The target is a DUF7696 family protein from Burkholderiaceae; the sequence shown may be one domain of it.

Target sequence: MLLKNNLDTRIAEVIRSRISEERAYFDTSSPQWREQCEAADAATRTERERGVLLSHITETRGHATAERISRNAEAYRKSAIFFLETVSKRPRGGLLTFSANC

The binder is a nanobody, a single antibody domain that usually reaches its target through three loops, CDR1, CDR2 and CDR3. Residues are numbered straight along each chain, not by an antibody scheme.

Starting binder sequence: QVQLVESGGGSVQAGGSLRLSCAASGSISSIYVVGWFRQAPGKEREGVAALTTRRGRAYYADSVKGRFTVSLDNAKNTVYLQMNSLKPEDTALYYCAATNLILFAPAAPGDYDYWGQGTQVTVSA

Folding the sequences together gives this model.
């Protein structure tokens, strides 16, 4: 059954597309933008990869930083799921066609 | 360090209108999304509308589209929810909420960092 993998791919596509759209409205050199990009990156990874990433952030930058990134990543995933279920049709144009240059 | 204060709730007959206000104060420069939520007795809190403060993109629940409008007055740091053609099923405690998530569409209550105390809206038949 491939439905779960398809959903994860679509979640990642939504998150990457939204980051690309919003980039123009923010100071991309700011620490706040960078931390949100890290949260978005974590949100697009598999559960296993996200865990490895957050463990690395904990080791290098502390538990408080890792917790913020983890919380925001979960929020981005929930927002993408909500978008896919209630607000939008399948986004064809954004599927794996861009790199999120944070 | 961000305070949100709702006002404008009250009682109105079906078909009427109300405008809710959400005045923000404190460290508001990092607030990127303001959302309106409502909770009726015995029900879960649900999203009603949201507005991105930088881009100005508005989102609405299907149940309120065409009847409710969210807007921002930057000079007053106040977000409004204009509610027209009110129905008894709109009766609820209404909350404004804010988050520092940059890339937010309408989302669950748990994604918001700051919450107001709520203002009651009662719509009688």
């Amino acid at each position: 059954m491939l439905l779960k993998n398809n959903l994860d791919t679509r979640i990642a596509e939504v998150i990457r597309s939204r980051i690309s759209e919003e980039r123009a409205y923010f100071d991309t050199s700011s620490p706040q933008w960078r931390e949100q990009c890290e949260a978005a990156d974590a949100a697009t990874r598999t559960e296993r990869e996200r865990g490895v990433l957050l463990s690395h952030i904990t080791e290098t930058r502390g538990h408080a930083t890792a917790e913020r990134i983890s919380r925001n990543a979960e929020a981005y995933r929930k927002s993408a799921i909500f978008f896919l279920e209630t607000v939008s049709k399948r986004p064809r144009g954004g599927l794996l066609t861009f790199s999120a240059n944070c | 360090q961000v305070q949100l204060v709702e006002s404008g709730g009250g009682s109105v007959q079906a078909g009427g209108s109300l405008r809710l206000s959400c005045a923000a104060s404190g460290s508001i420069s990092s607030i990127y999304v303001v959302g309106w939520f409502r909770q009726a007795p015995g029900k879960e809190r649900e999203g009603v509308a949201a507005l991105t403060t930088r881009r100005g993109r508005a989102y609405y629940a299907d149940s309120v589209k065409g009847r409710f409008t969210v807007s921002l007055d930057n000079a007053k740091n106040t977000v409004y929810l204009q509610m027209n053609s009110l129905k008894p099923e709109d009766t609820a405690l209404y909350y404004c909420a804010a988050t520092n998530l940059i890339l937010f569409a309408p989302a669950a209550p748990g994604d918001y960092d700051y919450w107001g105390q709520g203002t009651q809206v009662t719509v009688s038949a």

The site is mostly helical, with Y25 and F26 in a loop. It mixes greasy and aromatic residues (I15, I19, W33, Y76, F82, F83) with charged ones: R18 and K78 are positive, E21 and E22 negative.

In the starting model, the binder's CDR3 supplies most of the greasy contact. L101 rests on the target's N72 and Y76, I102 on E22, F26, W33 and Q36, L103 on R18, I19, E22 and Y76, and F104 on S79. From CDR2, R55 forms salt bridges with E21 and E22, and R57 with E21, though R57 also sits near the like-charged R18.

Every structure and every verdict on binding here is computed, and none has been measured in a laboratory. Each mutant is compared with the parent sequence, the best design so far.

## Mutant 1: Y32R, L101P, F104K

Three binder residues change together. In the parent sequence, Y32 in CDR1 touches the target's F26, L101 lies on N72 and Y76, and F104 meets S79. Do Y32R, L101P and F104K hurt the binder's binding?

Yes, binding is predicted to be weaker, and the parent sequence stays. The model finds no placement it trusts, so there are no new contacts to read. A likely factor is the swap of two aromatic rings for positive charges, but the three mutations can't be separated.

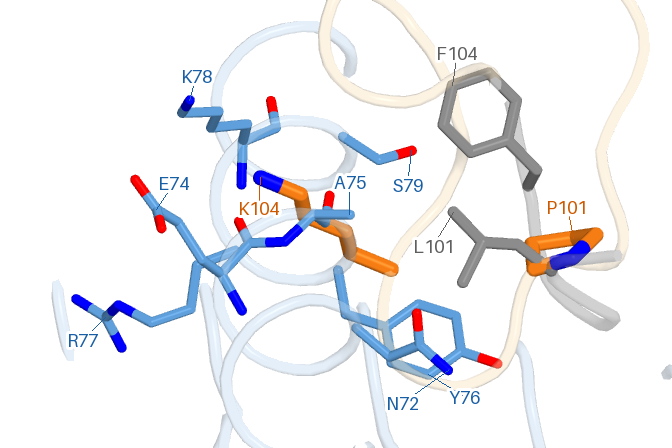
L101P and F104K laid onto the parent pose, with the old side chains in gray, the new ones in orange and target residues including N72, Y76 and S79 in blue. Throughout, dashed lines are the polar contacts of just the one model drawn; a bond that most other predictions lack is treated as absent in the text.

## Mutant 2: R55M, I102Y, L103V

R55 pairs with the target's E21 and E22 and also touches Y25. I102 and L103 are two of the main greasy contacts in CDR3. Is the combination of R55M, I102Y and L103V deleterious to binding of the target?

Yes, deleterious, by prediction; the parent sequence is kept. Again no reliable placement emerges. Methionine cannot replace arginine's charge opposite two glutamates, which may contribute, but the two CDR3 mutations could matter as much.

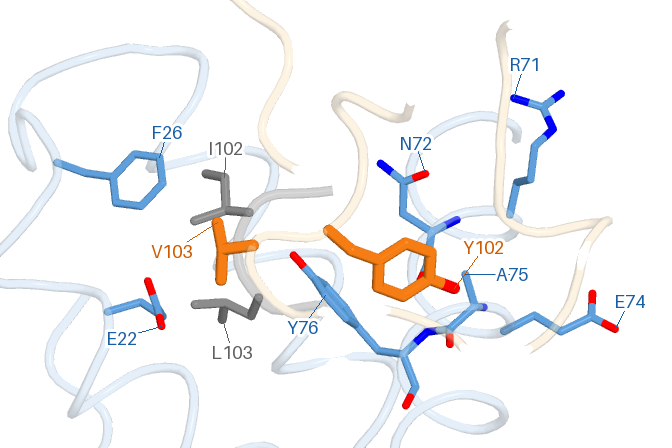
I102Y and L103V laid onto the parent pose, near target residues E22, F26 and Y76.

## Mutant 3: L101I

This mutation is a subtle one: leucine and isoleucine have the same size and greasiness but branch differently. L101 touches the target's N72 and Y76. Say we engineered L101I into the binder. Gain, loss, or no real change in binding?

No real change is predicted, so the parent sequence stays. The pose shifts, I101 touches A75 and Y76, and R57 loses its salt bridge with E21. Similar greasy character probably lets isoleucine stand in here.

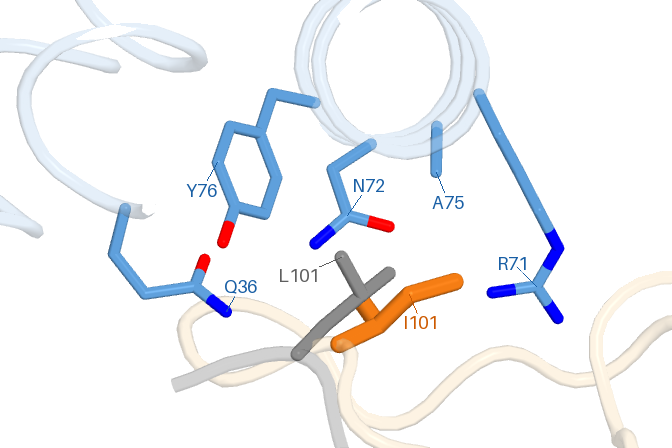
L101I beside target residues N72, A75 and Y76.

## Mutant 4: Y32F

Y32F removes only a hydroxyl group from the CDR1 tyrosine that touches the target's F26. Tell me whether it affects how the binder binds the target.

It doesn't appear to: predicted binding is about the same, and the parent sequence stands. F32 still meets F26 and adds Q36, while the binder's R54 gains contact with Y25. The aromatic ring, which both residues share, is probably what counts.

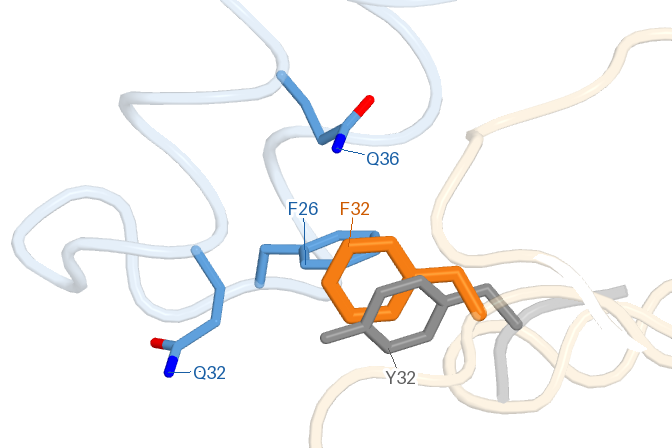
Y32F near target residues F26, Q32 and Q36.

## Mutant 5: R54F

R54 in CDR2 lies against the target's F26. Phenylalanine would offer ring against ring, at the cost of a positive charge. Does R54F hurt the binder's binding?

Yes, the mutant is predicted to bind less well, and the parent sequence remains. With no dependable placement, the contacts can't say why. One possibility is that this spot favors a long, polar side chain over a greasy ring.

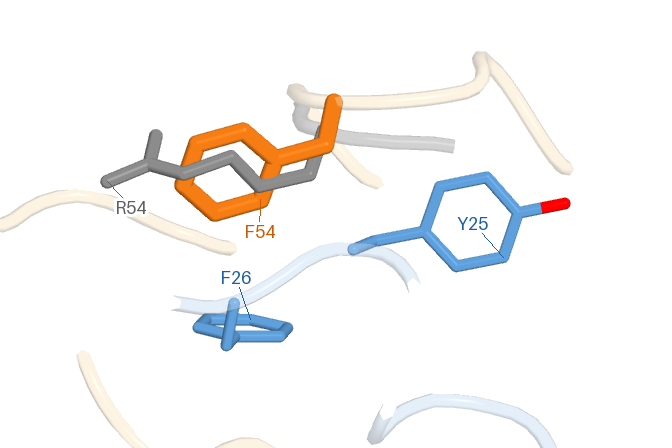
R54F laid onto the parent pose, near target residues Y25 and F26.

## Mutant 6: G56R, N100Q, D113S

Only one of these three residues has a steady contact: N100, whose backbone hydrogen-bonds to the target's Q36. G56 and D113 have none. Is the trio G56R, N100Q and D113S deleterious to binding of the target?

No; it is predicted to be strongly advantageous, and it becomes the new parent sequence. Yet the new side chains do little directly: Q100 only grazes Q36, and R56 and S113 make no steady contact. The pose shifts instead. L103's backbone gains a hydrogen bond to Y76, Y59 loses its hydrogen bond to R18, and R57 moves away from R18. Easing that like-charge approach may help, but the contacts don't fully explain so large a gain, nor which mutation earns it.

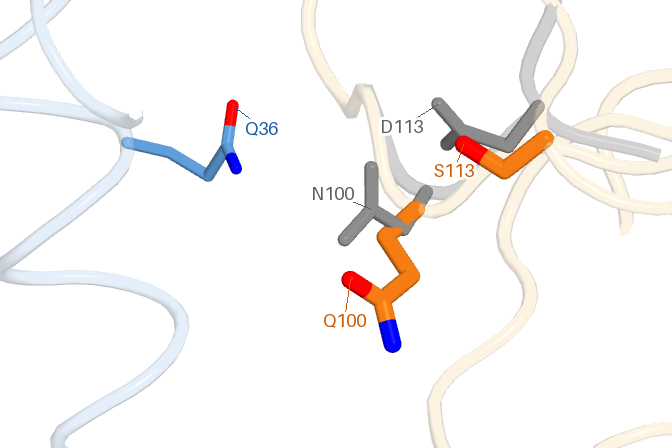
N100Q and D113S, with target residue Q36.

## Mutant 7: I28T, A105G, A107P

None of these three residues, one in CDR1 and two in CDR3, steadily touches the target in the parent sequence. Say we engineered I28T, A105G and A107P into the binder. Gain, loss, or no real change in binding?

A large loss is predicted, so the parent sequence stays. The new residues make no steady contacts either, but the pose shifts: I102 gives up Q36 for E22, L103 leaves R18 and I19, and R54 picks up Y25. Glycine loosens a backbone and proline stiffens it, so a reshaped CDR3 is a plausible cause, though I28T can't be excluded.

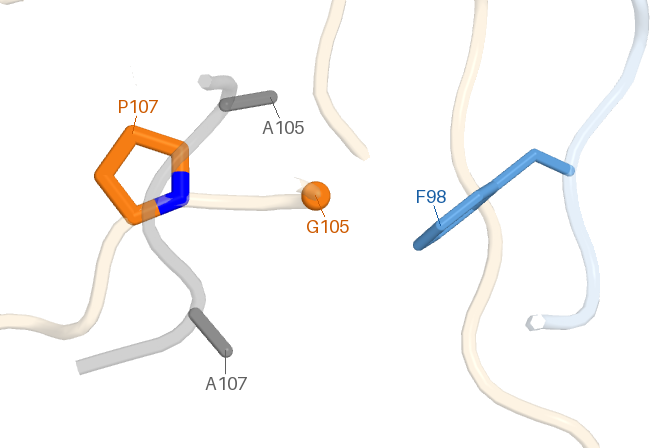
A105G and A107P, with the old binder laid onto the new pose, near target residue F98.

## Mutant 8: R55Y

R55 still forms salt bridges with the target's E21 and E22 and touches Y25. Tyrosine could offer a ring to Y25 but carries no charge. Tell me whether R55Y affects how the binder binds the target.

It seems to: binding is predicted to weaken greatly, and the parent sequence is retained. No trustworthy placement results. Replacing a flexible, positive side chain with a bulky, uncharged ring beside two glutamates is the likely problem.

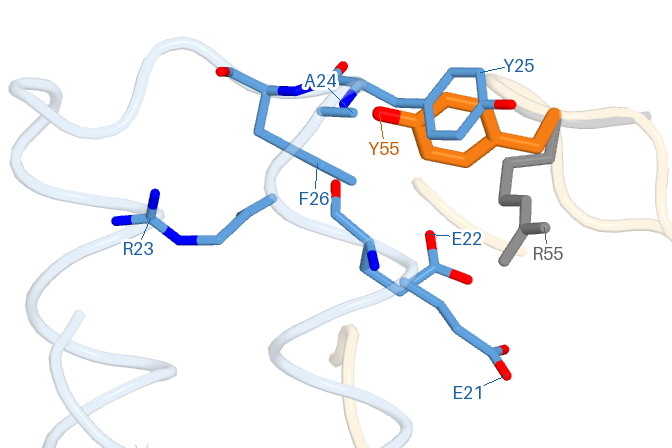
R55Y laid onto the parent pose, near target residues E21, E22 and Y25.

## Mutant 9: Y59E

Since the pose shifted, Y59 in CDR2 only brushes the target's R18. Y59E puts a negative charge there. Does it hurt the binder's binding?

No, it is predicted to help, and Y59E joins the parent sequence. E59 also no more than brushes R18. Elsewhere, A107 gains contact with F82, and R57 comes back near R18. Opposite charges at 59 and R18 should attract, but so light a contact makes that a tentative reason.

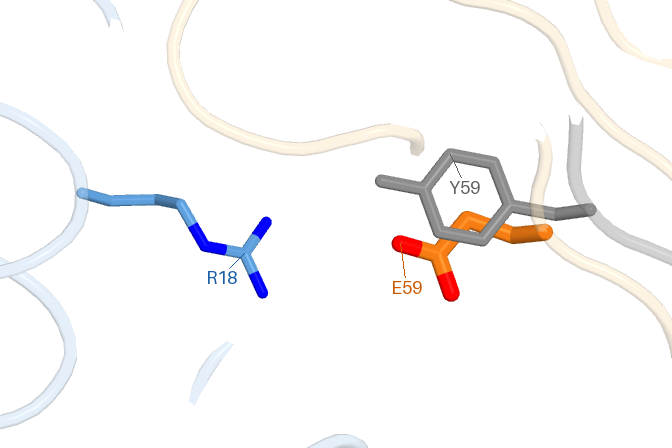
Y59E near target residue R18.

## Mutant 10: L101I

The mutation from mutant 3 returns in a changed parent sequence, where L101 touches the target's N72, A75 and Y76. Is L101I deleterious to binding of the target now?

Yes, strongly deleterious by prediction, and the parent sequence keeps its leucine. I101 holds all three contacts, so the difference lies elsewhere. L103 loses I19 and E22, and I102 trades Q36 for E22, while Y32 and the backbone of Q100 gain Q36. Isoleucine's different shape may disturb its neighbors, though these changes hardly account for the size of the drop.

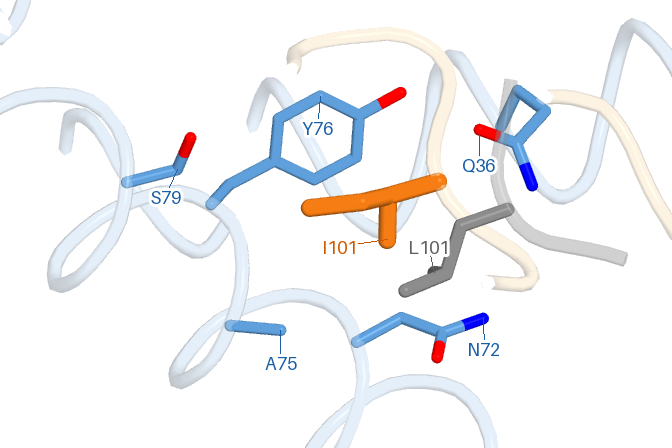
L101I in the newer parent sequence, near target residues N72, A75 and Y76.

## Mutant 11: A108D

A108, late in CDR3, just grazes the target's K78. Say we engineered A108D into the binder. Gain, loss, or no real change in binding?

A gain is predicted, and A108D is carried forward. D108 forms a salt bridge with K78. Here the reason seems simple: a negative side chain meets a positive one that alanine could not engage.

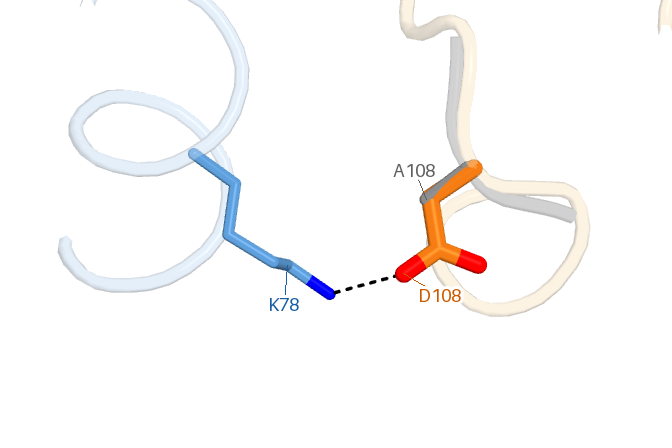
A108D near target residue K78.

## Mutant 12: R55Q, L101I, F104G

R55 pairs with the target's E21 and E22, L101 touches N72, A75 and Y76, and F104 now covers V14, I15, R18, Y76, S79 and A80. Tell me whether changing all three, with R55Q, L101I and F104G, affects how the binder binds the target.

It doesn't appear to: predicted binding is about the same, and the parent sequence stays. That is surprising, because Q55 keeps only Y25, I101 drops N72, and G104 barely reaches S79. In partial exchange, T52 hydrogen-bonds to E22, and R54's side chain does so to the backbone of Y25. These gains may offset the losses, but the contacts don't settle it.

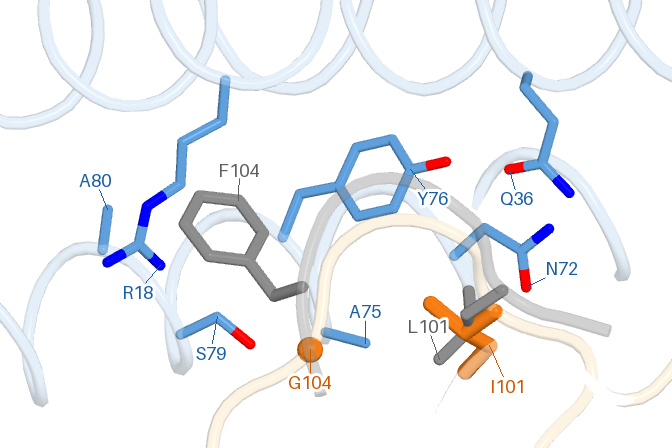
L101I and F104G near target residues R18, Y76, S79 and A80.

## Mutant 13: L103K

L103 touches the target's R18, I19, E22 and Y76, and its backbone hydrogen-bonds to R18. Does L103K hurt the binder's binding?

Yes, severely, according to the prediction; the parent sequence keeps L103. The model no longer settles on a placement. Lysine brings a positive charge into a largely greasy contact that also includes the positive R18, a likely mismatch even with E22 nearby.

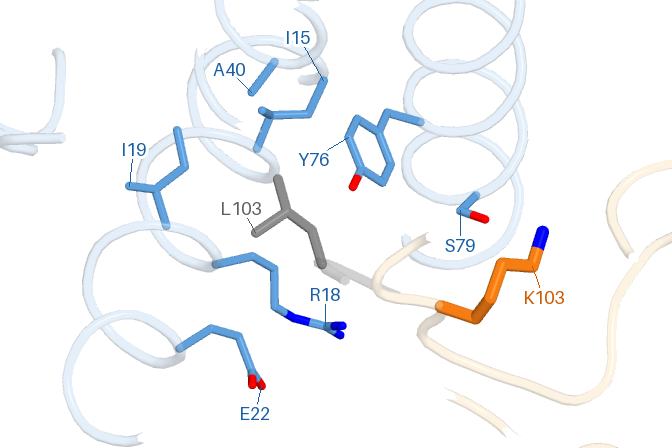
L103K laid onto the parent pose, near target residues R18, I19, E22 and Y76.

## Mutant 14: S113D

S113 arrived with mutant 6 and has no steady contact with the target. S113D restores the original residue. Is it deleterious to binding of the target?

No, it is predicted to be neutral, and the parent sequence keeps serine. D113 merely skims R71. With so little contact either way, a small effect is unsurprising, and it suggests that D113S contributed little to the earlier gain, at least as judged in this later background.

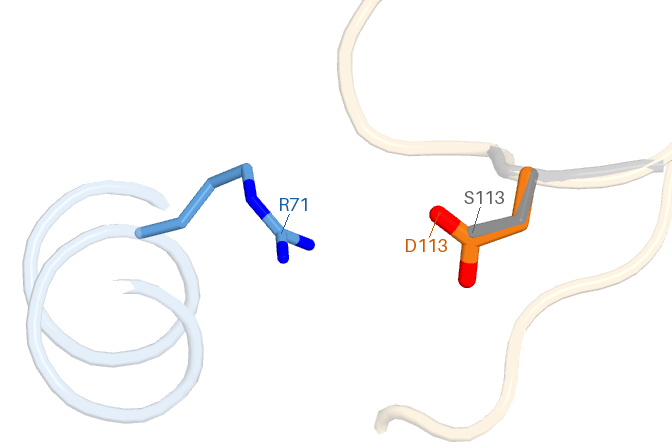
S113D near target residue R71.

## Mutant 15: R54F, L103M, D108P

R54 touches the target's F26, L103 sits among R18, I19, E22 and Y76, and D108 pairs with K78. Say we engineered R54F, L103M and D108P into the binder. Gain, loss, or no real change in binding?

A large loss is predicted, and the parent sequence stays. No placement is reliable. Proline cannot form D108's salt bridge, and R54F was already unfavorable alone, so either may contribute; L103M's share is unknown.

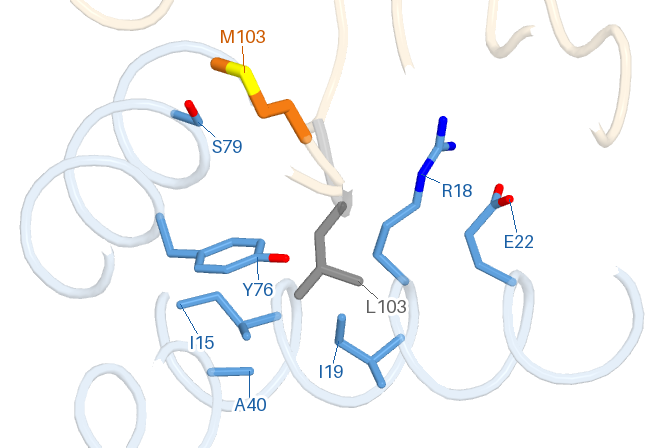
L103M near target residues R18, I19, E22 and Y76.

## Mutant 16: V33T

V33 in CDR1 has no steady contact with the target. V33T keeps a similar size but adds a hydroxyl group. Tell me whether it affects how the binder binds the target.

It seems to: binding is predicted to improve, and V33T enters the parent sequence. T33 makes no steady contact either. Around it, T52 gains a hydrogen bond to E22, and R54's side chain gains one to the backbone of Y25. Meanwhile R55 loses its salt bridge with E22, L101 loses A75, and I102's backbone loses its hydrogen bond to Y76. The effect is probably indirect, and the contacts don't show how it arises.

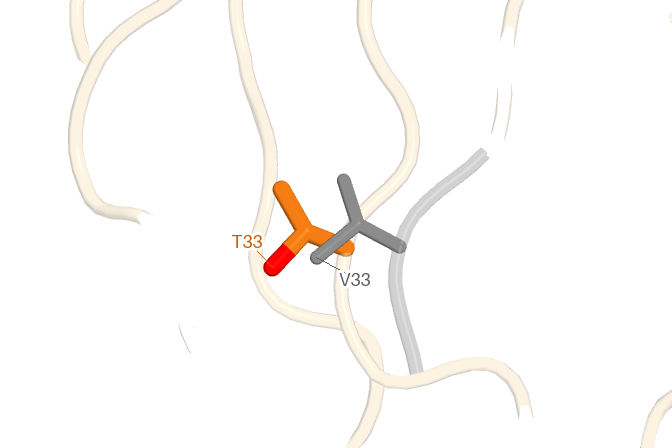
V33T, with no target residue close enough to be drawn.

## Mutant 17: E59Y

E59 has by now settled into a salt bridge with the target's R18 and also touches F83. E59Y brings back the original tyrosine. Does it hurt the binder's binding?

No, predicted binding is essentially unchanged, and the parent sequence keeps E59. Y59 touches both R18 and F83. F104 gains Y76 and a backbone hydrogen bond to S79, while R57 no longer rests on R18. Tyrosine's broad ring probably makes up in contact for what it lacks in charge.

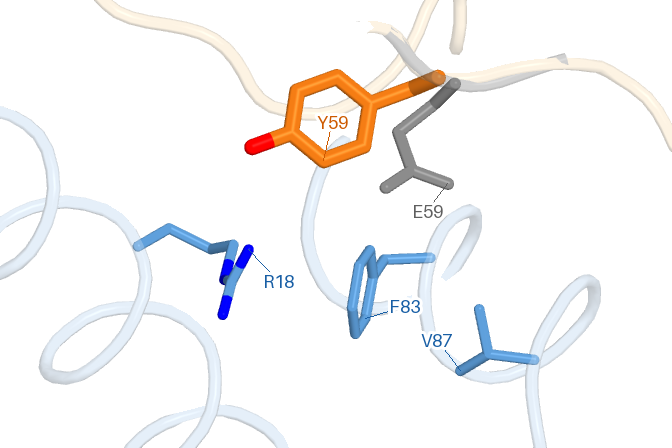
E59Y near target residues R18 and F83.

## Mutant 18: R57I, F104R, D108E

R57 forms a salt bridge with the target's E21 while lying against R18. F104 covers V14, I15, R18, S79 and A80, and D108 pairs with K78. Is the combination of R57I, F104R and D108E deleterious to binding of the target?

Yes, strongly so by prediction, and the parent sequence stays. I57 has no steady contact. R104 reaches E21 and E22 but crowds the like-charged R18 and gives up V14, I15 and A80. E108 keeps its salt bridge, whereas E59 loses its own with R18, and T52 loses E22. Lost greasy contact at 104 and lost charge at 57 are both plausible causes, and can't be told apart.

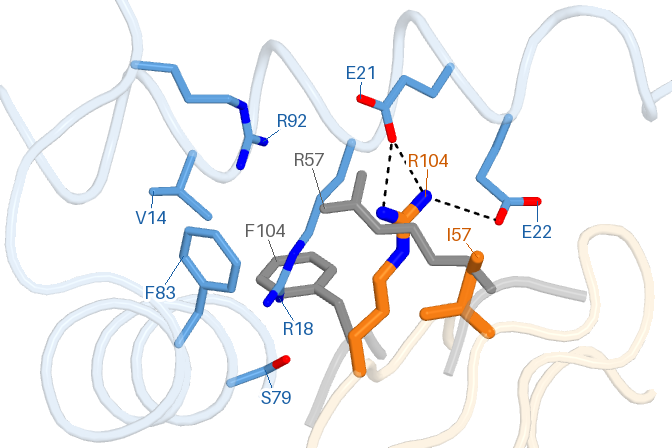
R57I and F104R near target residues R18, E21, E22 and S79.

## Mutant 19: D108Q

D108 both touches the target's K78 and forms a salt bridge with it. Glutamine is polar but uncharged. Say we engineered D108Q into the binder. Gain, loss, or no real change in binding?

A loss is predicted, and the parent sequence keeps D108. Q108 still touches K78, but the salt bridge is gone. A107 also loses K78, while F104 gains Y76. The missing negative charge is the likeliest reason.

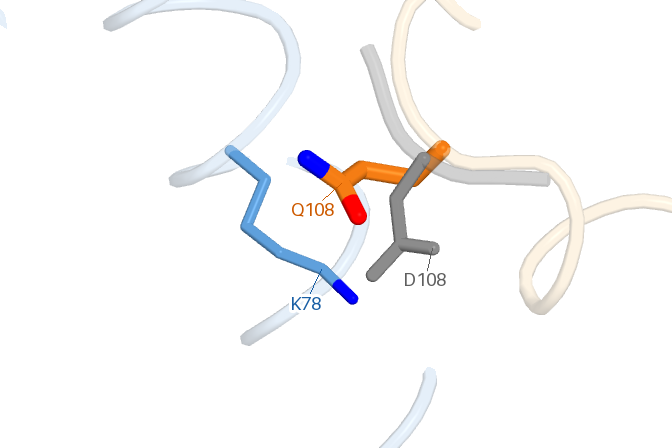
D108Q near target residue K78.

## What this target wants from a binder

The best design is the parent sequence left by V33T. It carries V33T, G56R, Y59E, N100Q, A108D and D113S, and is predicted to bind far better than the starting binder.

Final binder sequence: QVQLVESGGGSVQAGGSLRLSCAASGSISSIYTVGWFRQAPGKEREGVAALTTRRRRAEYADSVKGRFTVSLDNAKNTVYLQMNSLKPEDTALYYCAATQLILFAPADPGDYSYWGQGTQVTVSA

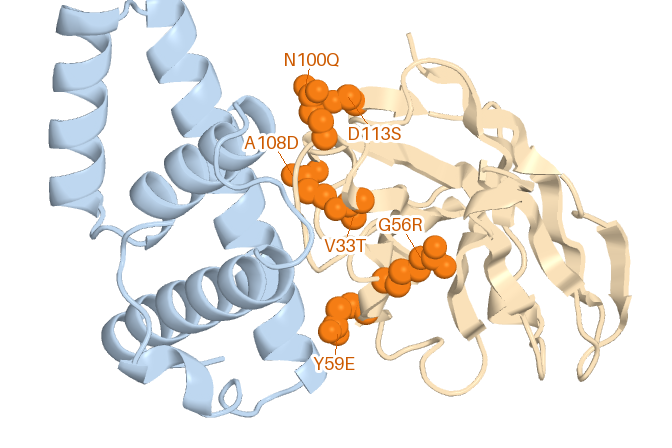
The whole final complex, with the target in pale blue, the binder in pale orange and the side chains that differ from the start as orange spheres.

The predictions favor a greasy CDR3 core. Leucine suits 103, where lysine alone costs a great deal and valine and methionine appear only in losing combinations. Leucine is also the safer choice at 101: isoleucine ranges from neutral to strongly harmful depending on the background. I102 spans I19, E22, F26, W33 and Q36 in the final model, and its one replacement, tyrosine, came in a losing group. F104 covers V14, I15, R18, S79 and A80. Lysine and arginine there belonged to losing groups, yet glycine was tolerated in a neutral one, so its importance is less certain.

Around that core, charge should be matched. Position 108 favors aspartate facing K78, over both alanine and glutamine; glutamate keeps the salt bridge but was never tried alone. Arginine suits 55, near E21 and E22. Tyrosine is very costly there, though glutamine passed within a neutral trio. Arginine is also favored over phenylalanine at 54, beside Y25 and F26. R57 pairs with E21, but its only replacement came in a losing group. Position 59 accepts glutamate or tyrosine in the later background, and position 32 accepts either tyrosine or phenylalanine.

Some influence comes from residues that hardly touch the target. Threonine is favored at 33, while 113 seems indifferent between serine and aspartate. The benefit of G56R and N100Q remains unseparated. What to avoid, on these predictions, is a positive charge at 103, loss of the negative charge at 108, a bulky ring at 54 or 55 and, more tentatively, glycine and proline together at 105 and 107.